# Designing a minibinder for a fructose PTS IIA component

The target is the fructose IIA component of an Anaerococcus phosphotransferase system (PTS), a bacterial pathway that couples sugar uptake to phosphorylation. The binding site is mostly helical, with hydrophobic and polar side chains and some adjoining loops.

Target sequence: MANAVIATSHASLASGVYSAVKMIAGEFENLRIQEFKENDNLDEFDKKLKENYKSLKDYENVIVLADLAGGTPFNRAVMTLGDLPNVRVIAGLNFASLYQALNSCGNLDDSVEEIINIGKESVIQYKNEKEIEDDNFEDGI

Starting binder, 66 residues: MDERYRKINREVKRALEHEGKRRARRALRRGLREALRRGASPLLVRFVYRVLRRKIRNWPGSDDDD

A model of the two together, with the target as the first chain:
């Protein structure tokens, strides 16, 4: 069973990233999106975080993936859900980290490590492939 | 082009849920080999392979029972 994901962000960043993930991978039932908008009430934001968490009760683990470490969505998720043993809170929402999170399963700490790694590794500069890629992965497929 | 990757993701999910890990790996490899044959970017193929291979590996159940 896949882990569940709460993608949370300032503004429409989470839904925007998910719209791209949907193009590549289709719909995911294990996702809830929670966005922090200008003038949102913090207590209502917290309440909605708890509601989203409760709506995922059929999943063993929940990963909260926020846009920005130290931002409001991240901070409120840590405050409201961060102490739960089946919850982990990560920052660095992008296409790769969201796609990996939505497909993650098994050990929670191992899942978190890969989400972070693939999110970081996805941020690259264009380079000539002859200089950086000498990989025969076609034989591995 | 995006529809090919959506199909791969869907077939792997279906296999994991109903058929087993061996069938899921077959679906993944077949789908990505076809994508490469049709000119898909090796970078994108490798990215999708990395994510879905790990999903299959970590899915509950035994490789040998399929």
């Amino acid at each position: 069973m896949a882990n569940a994901v709460i993608a949370t962000s300032h503004a429409s960043l989470a839904s925007g990233v998910y719209s791209a993930v949907k193009m590549i991978a289709g719909e995911f039932e294990n996702l809830r999106i929670q966005e922090f908008k200008e003038n949102d009430n913090l207590d209502e934001f917290d309440k909605k975080l708890k509601e989203n968490y409760k709506s995922l009760k059929d999943y063993e683990n929940v990963i909260v993936l926020a846009d920005l470490a130290g931002g409001t969505p991240f901070n409120r998720a840590v405050m409201t859900l961060g102490d739960l043993p089946n919850v982990r809170v990560i920052a660095g929402l992008n296409f790769a980290s969201l796609y990996q999170a939505l497909n993650s399963c098994g050990n929670l700490d191992d899942s978190v490590e890969e989400i972070i790694n693939i999110g970081k590794e996805s941020v690259i500069q264009y380079k000539n492939e002859k200089e950086i890629e000498d990989d025969n992965f076609e034989d591995g497929i | 082009m995006d529809e090919r990757y959506r199909k791969i993701n869907r077939e792997v999910k279906r296999a994991l849920e109903h058929e087993g890990k061996r069938r899921a790996r077959r679906a993944l490899r077949r789908g990505l080999r076809e994508a490469l044959r049709r000119g898909a970017s090796p970078l994108l193929v490798r990215f999708v392979y990395r994510v879905l291979r790990r999903k299959i590996r970590n899915w509950p159940g035994s490789d040998d029972d399929d």

Binder helix 1 lies against target M23 to G26, while helix 3 runs across target F95 to N103 and E114 to E121. Each candidate makes replacements in the parent, meaning the best design so far. All structures and effects described here come from computation, and none is measured in an experiment.

## Helix 1 and the face of helix 3

What does R6Q + L52V do? Binder R6 rests against target M23 through G26 and forms a backbone hydrogen bond with I24. Binder L52 only grazes target Y99 and N103.

Result: The pair is predicted to weaken binding greatly. Q6 hydrogen-bonds to the target M23 backbone but loses I24, and binder N9 stops packing against target Y99. New contacts from binder L32 and Y49 to target F137 apparently do not compensate.

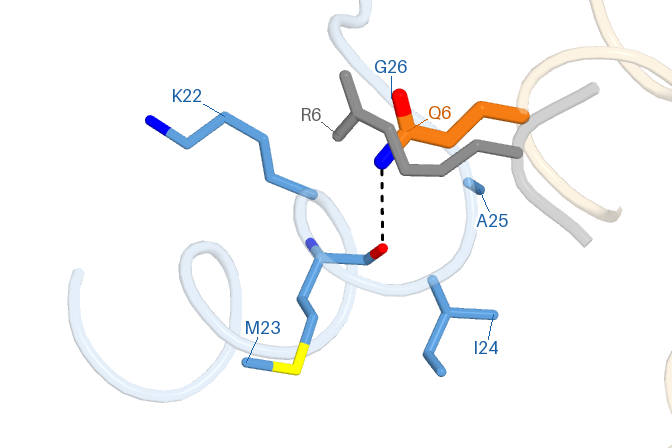
R6Q beside target K22 to G26, with the old side chain in gray, the new one in orange and target residues in blue. Dashes in these pictures mark polar contacts in a single prediction; some don't hold up in repeat predictions, and the text doesn't count them.

How does D2G + R6K + L43W fare? Binder D2 brushes target M23, R6 lies along target M23 to G26, and L43 has no lasting contact.

Result: The replacements are predicted to be tolerated, with no clear gain, so the parent stays. K6 keeps the backbone bond to target I24 and most of the packing, plausibly because lysine is also long and positively charged. W43 reaches target I124, while binder R54 loses its salt bridge to target E114.

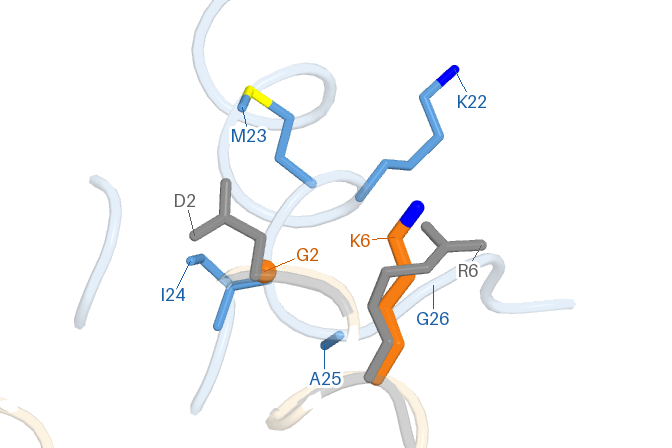
R6K and D2G near target K22 to G26.

What follows from R29E + V51T + L52A? Binder V51 nestles among target Y99, Q100 and N103, with L52 at the edge of that patch. R29 makes no steady contact.

Result: This candidate is computed to be strongly unfavorable, and no reliable bound arrangement emerges. A polar threonine and a shorter neighbor may leave too little hydrophobic surface facing target Y99.

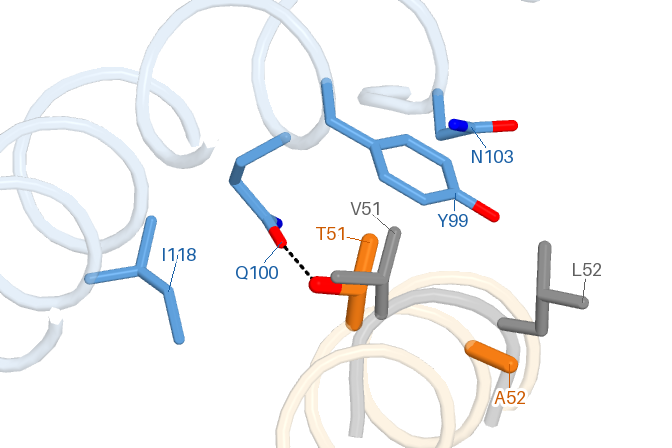
V51T and L52A with target Y99, Q100, N103 and I118.

What happens with R50Y + R54H + W59L? Binder R50 forms salt bridges with target E114 and E121 and leans on I118. R54 also pairs with target E114, and W59 touches target M1.

Result: Binding is predicted to diminish sharply, and the binder cannot be placed with confidence. Removing both arginines probably costs it charge complementarity with the target glutamates, though the lost tryptophan may matter too.

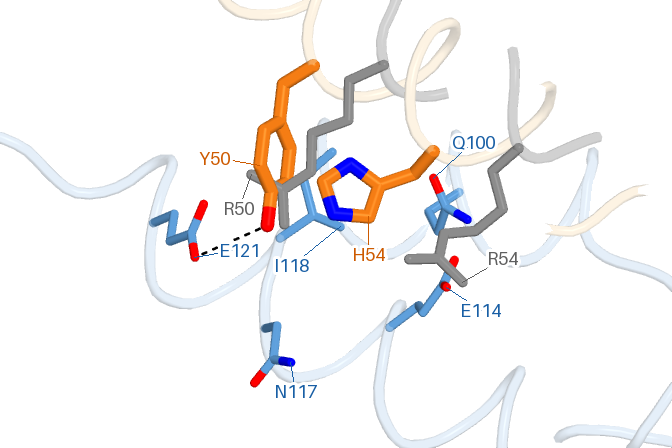
R50Y and R54H with target Q100, E114, I118 and E121.

How about R6F + V51F? Binder R6 covers target M23 to G26, and V51 sits against target Y99, Q100 and N103.

Result: The combination is predicted to be severely damaging, leaving the binding geometry uncertain. A rigid ring may fit poorly in place of either the flexible arginine or the compact valine.

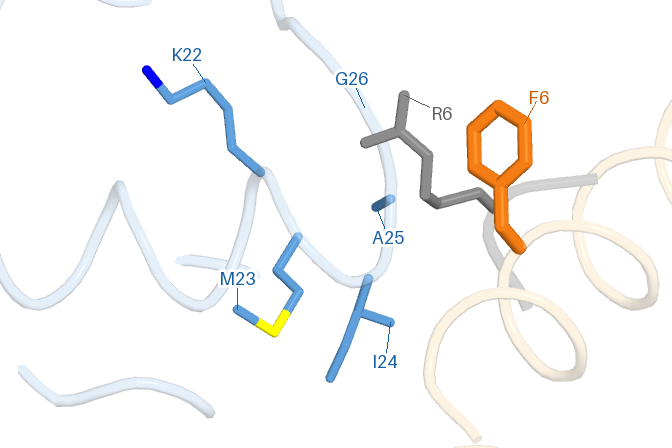
R6F alongside target K22 to G26.

What is the effect of R6D + V48L + R50H? Binder R6 contacts target M23 to G26, V48 skims target Y99, and R50 bridges target E114 and E121.

Result: The computed effect is highly unfavorable, with no dependable model of the complex. Aspartate is short for the surface that R6 covers, and histidine, being mostly neutral, is probably a poor partner for glutamates.

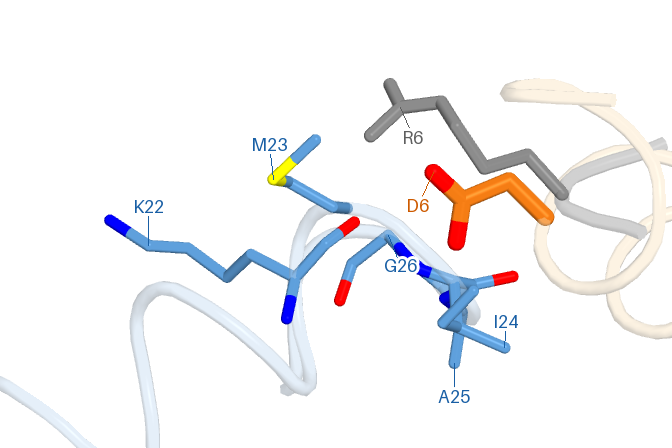
R6D, overlaid on the parent's pose, with target K22 to G26.

## Around target Y99 and the interface rim

What does N9Q + R33K + L52F bring? Binder N9 touches target A25 and hydrogen-bonds to Y99. L52 lightly meets target Y99 and N103, while R33 has no regular partner.

Result: These replacements are predicted to weaken binding markedly, and the contacts cannot be assigned reliably. Glutamine's extra methylene could misplace the amide, or phenylalanine could crowd its surroundings.

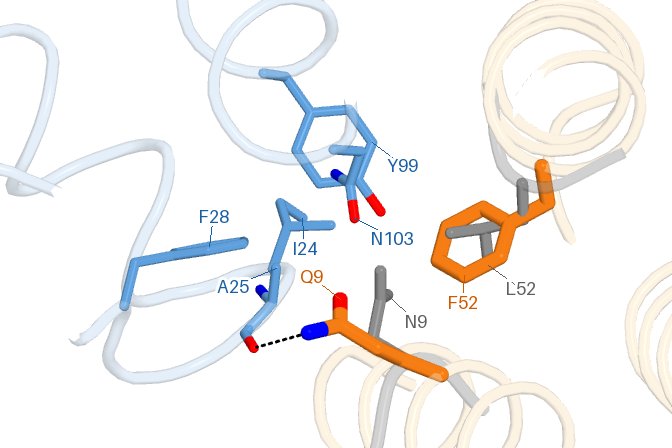
N9Q and L52F with target I24, A25, F28, Y99 and N103.

How does R29M + L43H + V51Y compare with the parent? Of these binder residues, only V51 engages the target steadily, at Y99, Q100 and N103.

Result: It is computed to be very unfavorable and has no convincing bound position. Threonine, phenylalanine and tyrosine at binder position 51 all accompany large losses. This suggests a snug site suited to a small hydrophobic residue, although none is tested alone.

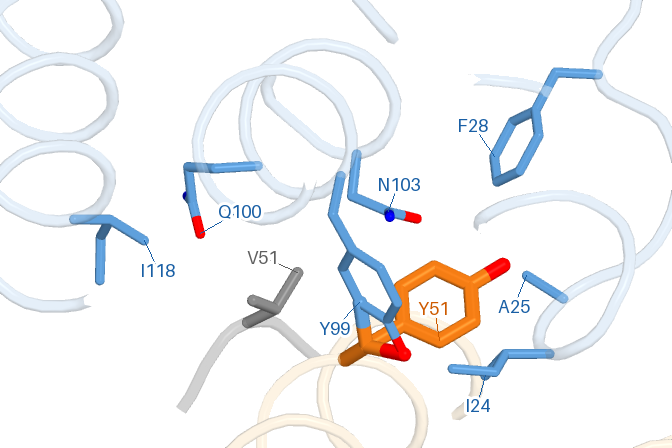
V51Y among target I24, A25, Y99, Q100 and N103.

What comes of R33W + V45S? Binder R33 makes no persistent contact, and V45 just reaches target I141.

Result: The pair is predicted to diminish binding. Neither new side chain holds on to the target, so the contacts offer little explanation.

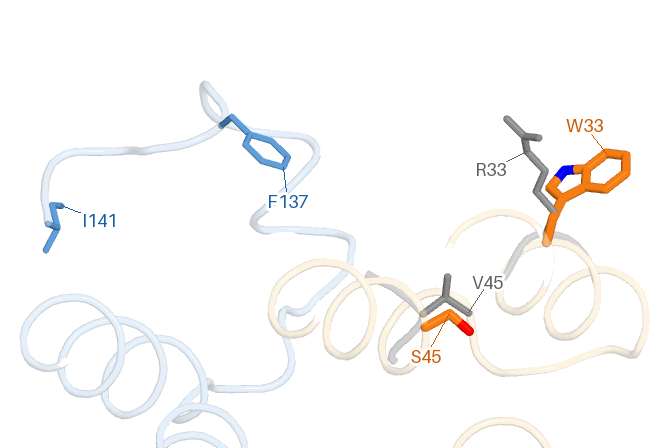
V45S and R33W with target F137 and I141.

What does L36F + F47L do? Binder L36 has no steady contact, while F47 lies on the hydrophobic patch of target F95, A96, Y99 and I118.

Result: This candidate is predicted to strengthen binding and becomes the parent. L47 keeps the patch except for A96, and F36 gains no stable partner. Elsewhere, binder D2 meets target I24, N9 hydrogen-bonds to that residue's backbone, and binder P60 touches target M1. The smaller leucine may let the helices settle closer, but the credit belongs to the pair.

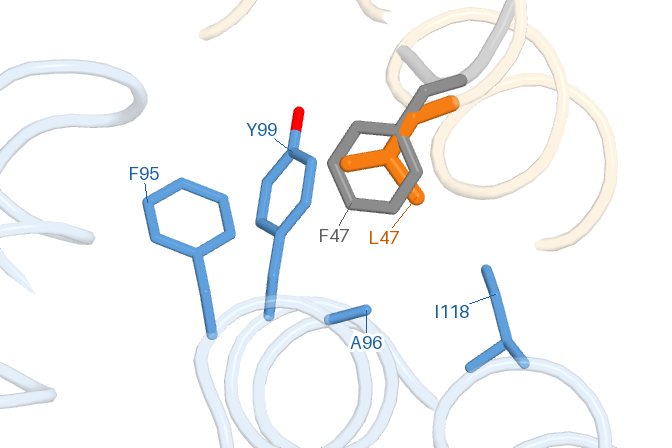
F47L against target F95, A96, Y99 and I118.

## Along helix 3 and across to helix 1

What happens with L52V + R54H + N58A? Binder L52 borders target Y99 and N103, and R54 rests on target E114. N58 touches target C105 and hydrogen-bonds to its backbone.

Result: The set is predicted to be highly damaging. H54 gains a hydrogen bond to target Q100, but A58 loses the one to C105, and binder D2, R6 and N9 each give up an interaction with target I24. Both candidates containing L52V lose R6 packing on I24, hinting that position 52 indirectly supports helix 1.

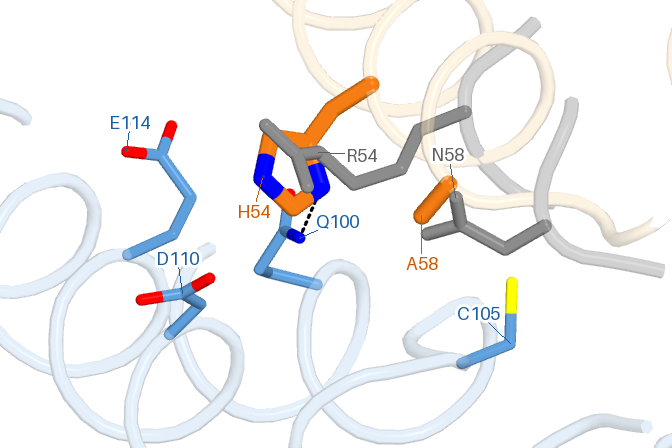
R54H and N58A with target Q100, C105, D110 and E114.

How does R6V + N9I + L47W fare? Binder R6 and N9 hydrogen-bond to the target backbone at M23 and I24, and N9 also bonds to target Y99. L47 contacts target F95, Y99 and I118.

Result: Binding is predicted to weaken drastically, with no trustworthy placement. Valine and isoleucine cannot make side-chain hydrogen bonds, and tryptophan may be too large for a site that accepts leucine or phenylalanine.

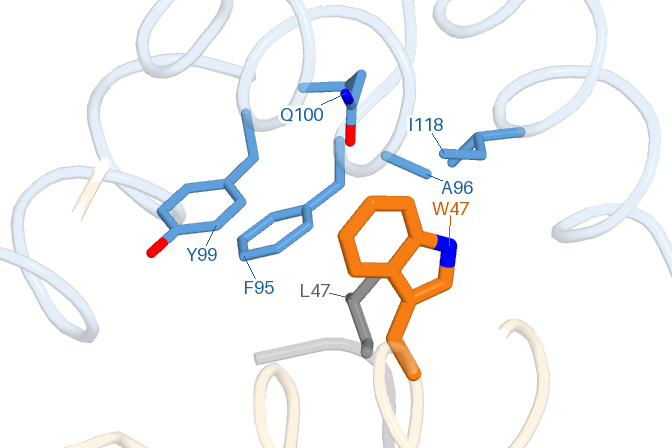
L47W with target F95, A96, Y99, Q100 and I118.

What is the effect of L52K + P60S? Binder L52 has only glancing contact with target Y99 and N103, and P60 lies against target M1.

Result: This pair is computed to be strongly unfavorable, and its docking is uncertain. Every candidate that replaces L52 fares much worse, so the leucine may support the binder's own fold, a role that a charged lysine would fill poorly.

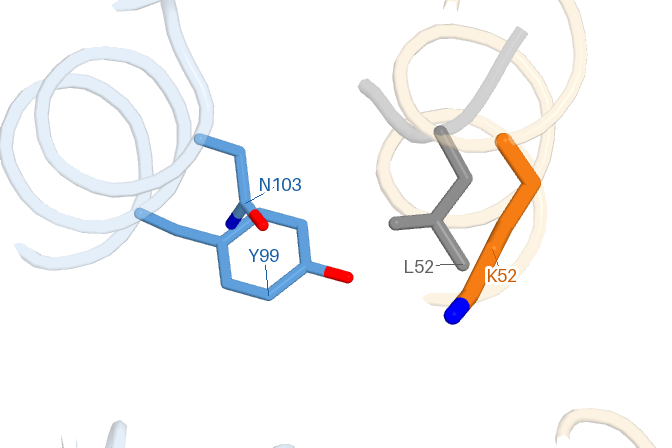
L52K near target Y99 and N103.

What follows from D2Y + L44V + R53M? Binder D2 sits against target I24, L44 brushes the same residue, and R53 has no consistent contact.

Result: The replacements are predicted to boost binding, and all three are carried forward. Y2 covers both target M23 and I24, while V44 stays marginal and M53 finds no partner. Some packing disappears, from binder R6, N9 and P60 to target I24, Y99 and M1, respectively. An aromatic ring likely suits these hydrophobic neighbors better than a carboxylate, although D2Y is not isolated.

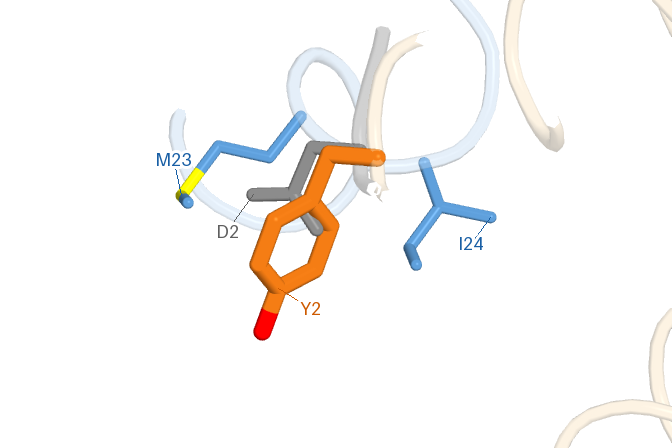
D2Y beside target M23 and I24.

## Around target E114 and the target's tail

What does Y5I + R54S bring? Binder Y5 leans on target I24, and R54 on target E114.

Result: The candidate is computed to be unfavorable. I5 still touches target I24, and S54 hydrogen-bonds to target Q100 and E114. However, binder N9 loses its bond to the target I24 backbone, and R50 its salt bridge to target E114. Removing the tyrosine ring may shift helix 1.

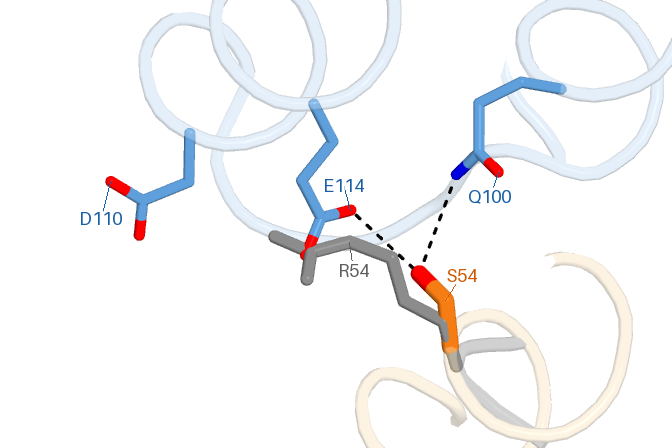
R54S with target Q100, D110 and E114.

How about F36S + R54L? In this parent, binder F36 contacts target F137, and R54 lies against target E114.

Result: Predicted binding is essentially unchanged, and the parent is retained. L54 still meets target E114, and binder N58 gains a hydrogen bond to it. That may help offset the losses: S36 leaves target F137, L47 leaves target I118, and R50 no longer pairs with target E114.

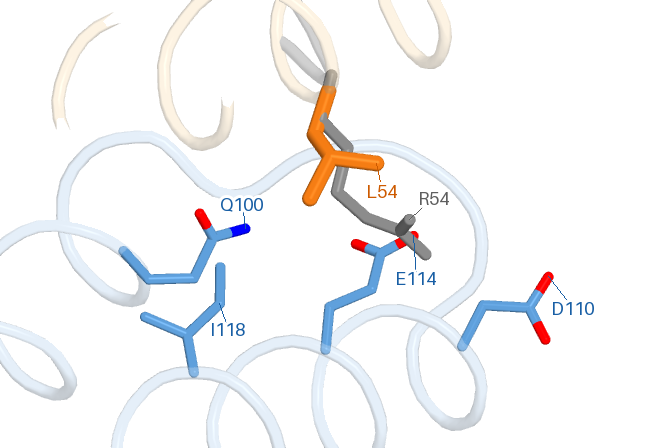
R54L with target Q100, D110, E114 and I118.

What comes of R33M + R46Q? Binder R33 now rests on target I141, while R46 has no steady contact.

Result: The pair is computed to be neutral and is not kept. M33 only grazes target I141 and Q46 remains unengaged, suggesting that this contact with the tail contributes little.

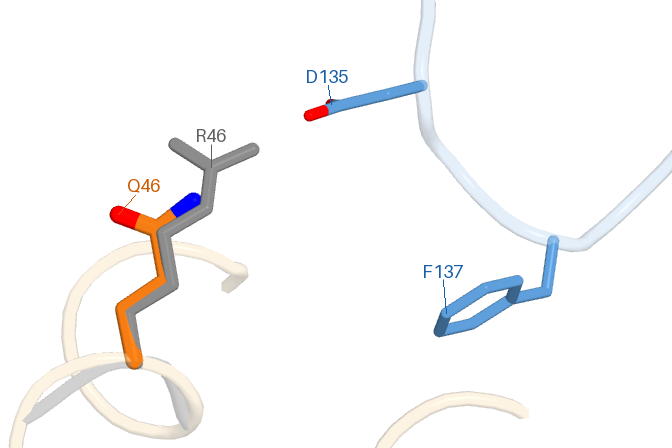
R46Q near target D135 and F137.

What happens with G20S + R54S? Binder G20 sits in a loop with no lasting target contact, and R54 touches target E114.

Result: This candidate is predicted to be advantageous and becomes the parent. S54 hydrogen-bonds to target Q100 and E114, binder N58 also bonds to E114, and R6 gains packing on target A25. R50 gives up target E114, and S20 makes no steady contact. A small hydroxyl side chain may leave room for this polar network. Since R54S also appears in an unfavorable candidate, Y5I may be harmful there, G20S may help here, or both.

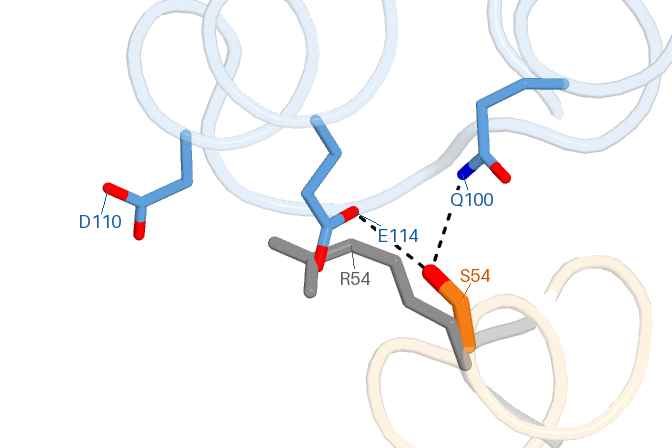
R54S facing target Q100, D110 and E114.

## The interface as a whole

The best design carries D2Y + G20S + L36F + L44V + F47L + R53M + R54S. Together these replacements are predicted to strengthen binding greatly over the start, and the interface is modelled with confidence.

Best design: MYERYRKINREVKRALEHESKRRARRALRRGLREAFRRGASPLVVRLVYRVLMSKIRNWPGSDDDD

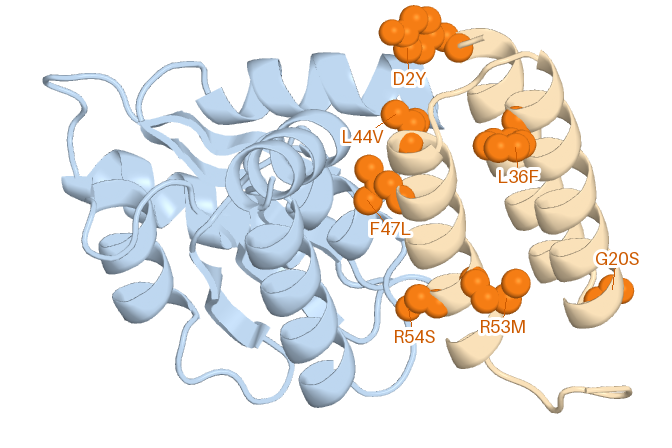
The whole complex, with the target in pale blue, the binder in pale orange and side chains that differ from the start as orange spheres.

What does this target want from a binder? Because replacements always come in groups, the preferences at individual positions are inferences.

Along target M23 to G26, the predictions favor aromatic side chains at binder positions 2 and 5 and a long, positively charged one at 6. They also favor keeping N9, whose amide links the target I24 backbone with Y99.

On the hydrophobic patch around target Y99, they favor modest aliphatic side chains: leucine at binder position 47 and valine at 51. Binder L52 appears worth preserving despite its slight contact.

On the polar side, they favor binder R50 paired with target E121, and S54 and N58 hydrogen-bonding to target E114. Position 54 does not seem to need a charge. Binder R57 also pairs with target E114, K55 bonds to target N103, and W59 covers target M1.

The predictions argue against tryptophan at binder position 47, aromatic or polar residues at 51, and histidine at 54. They likewise discourage removing the positive charge at 6 or 50 and replacing N9 or L52.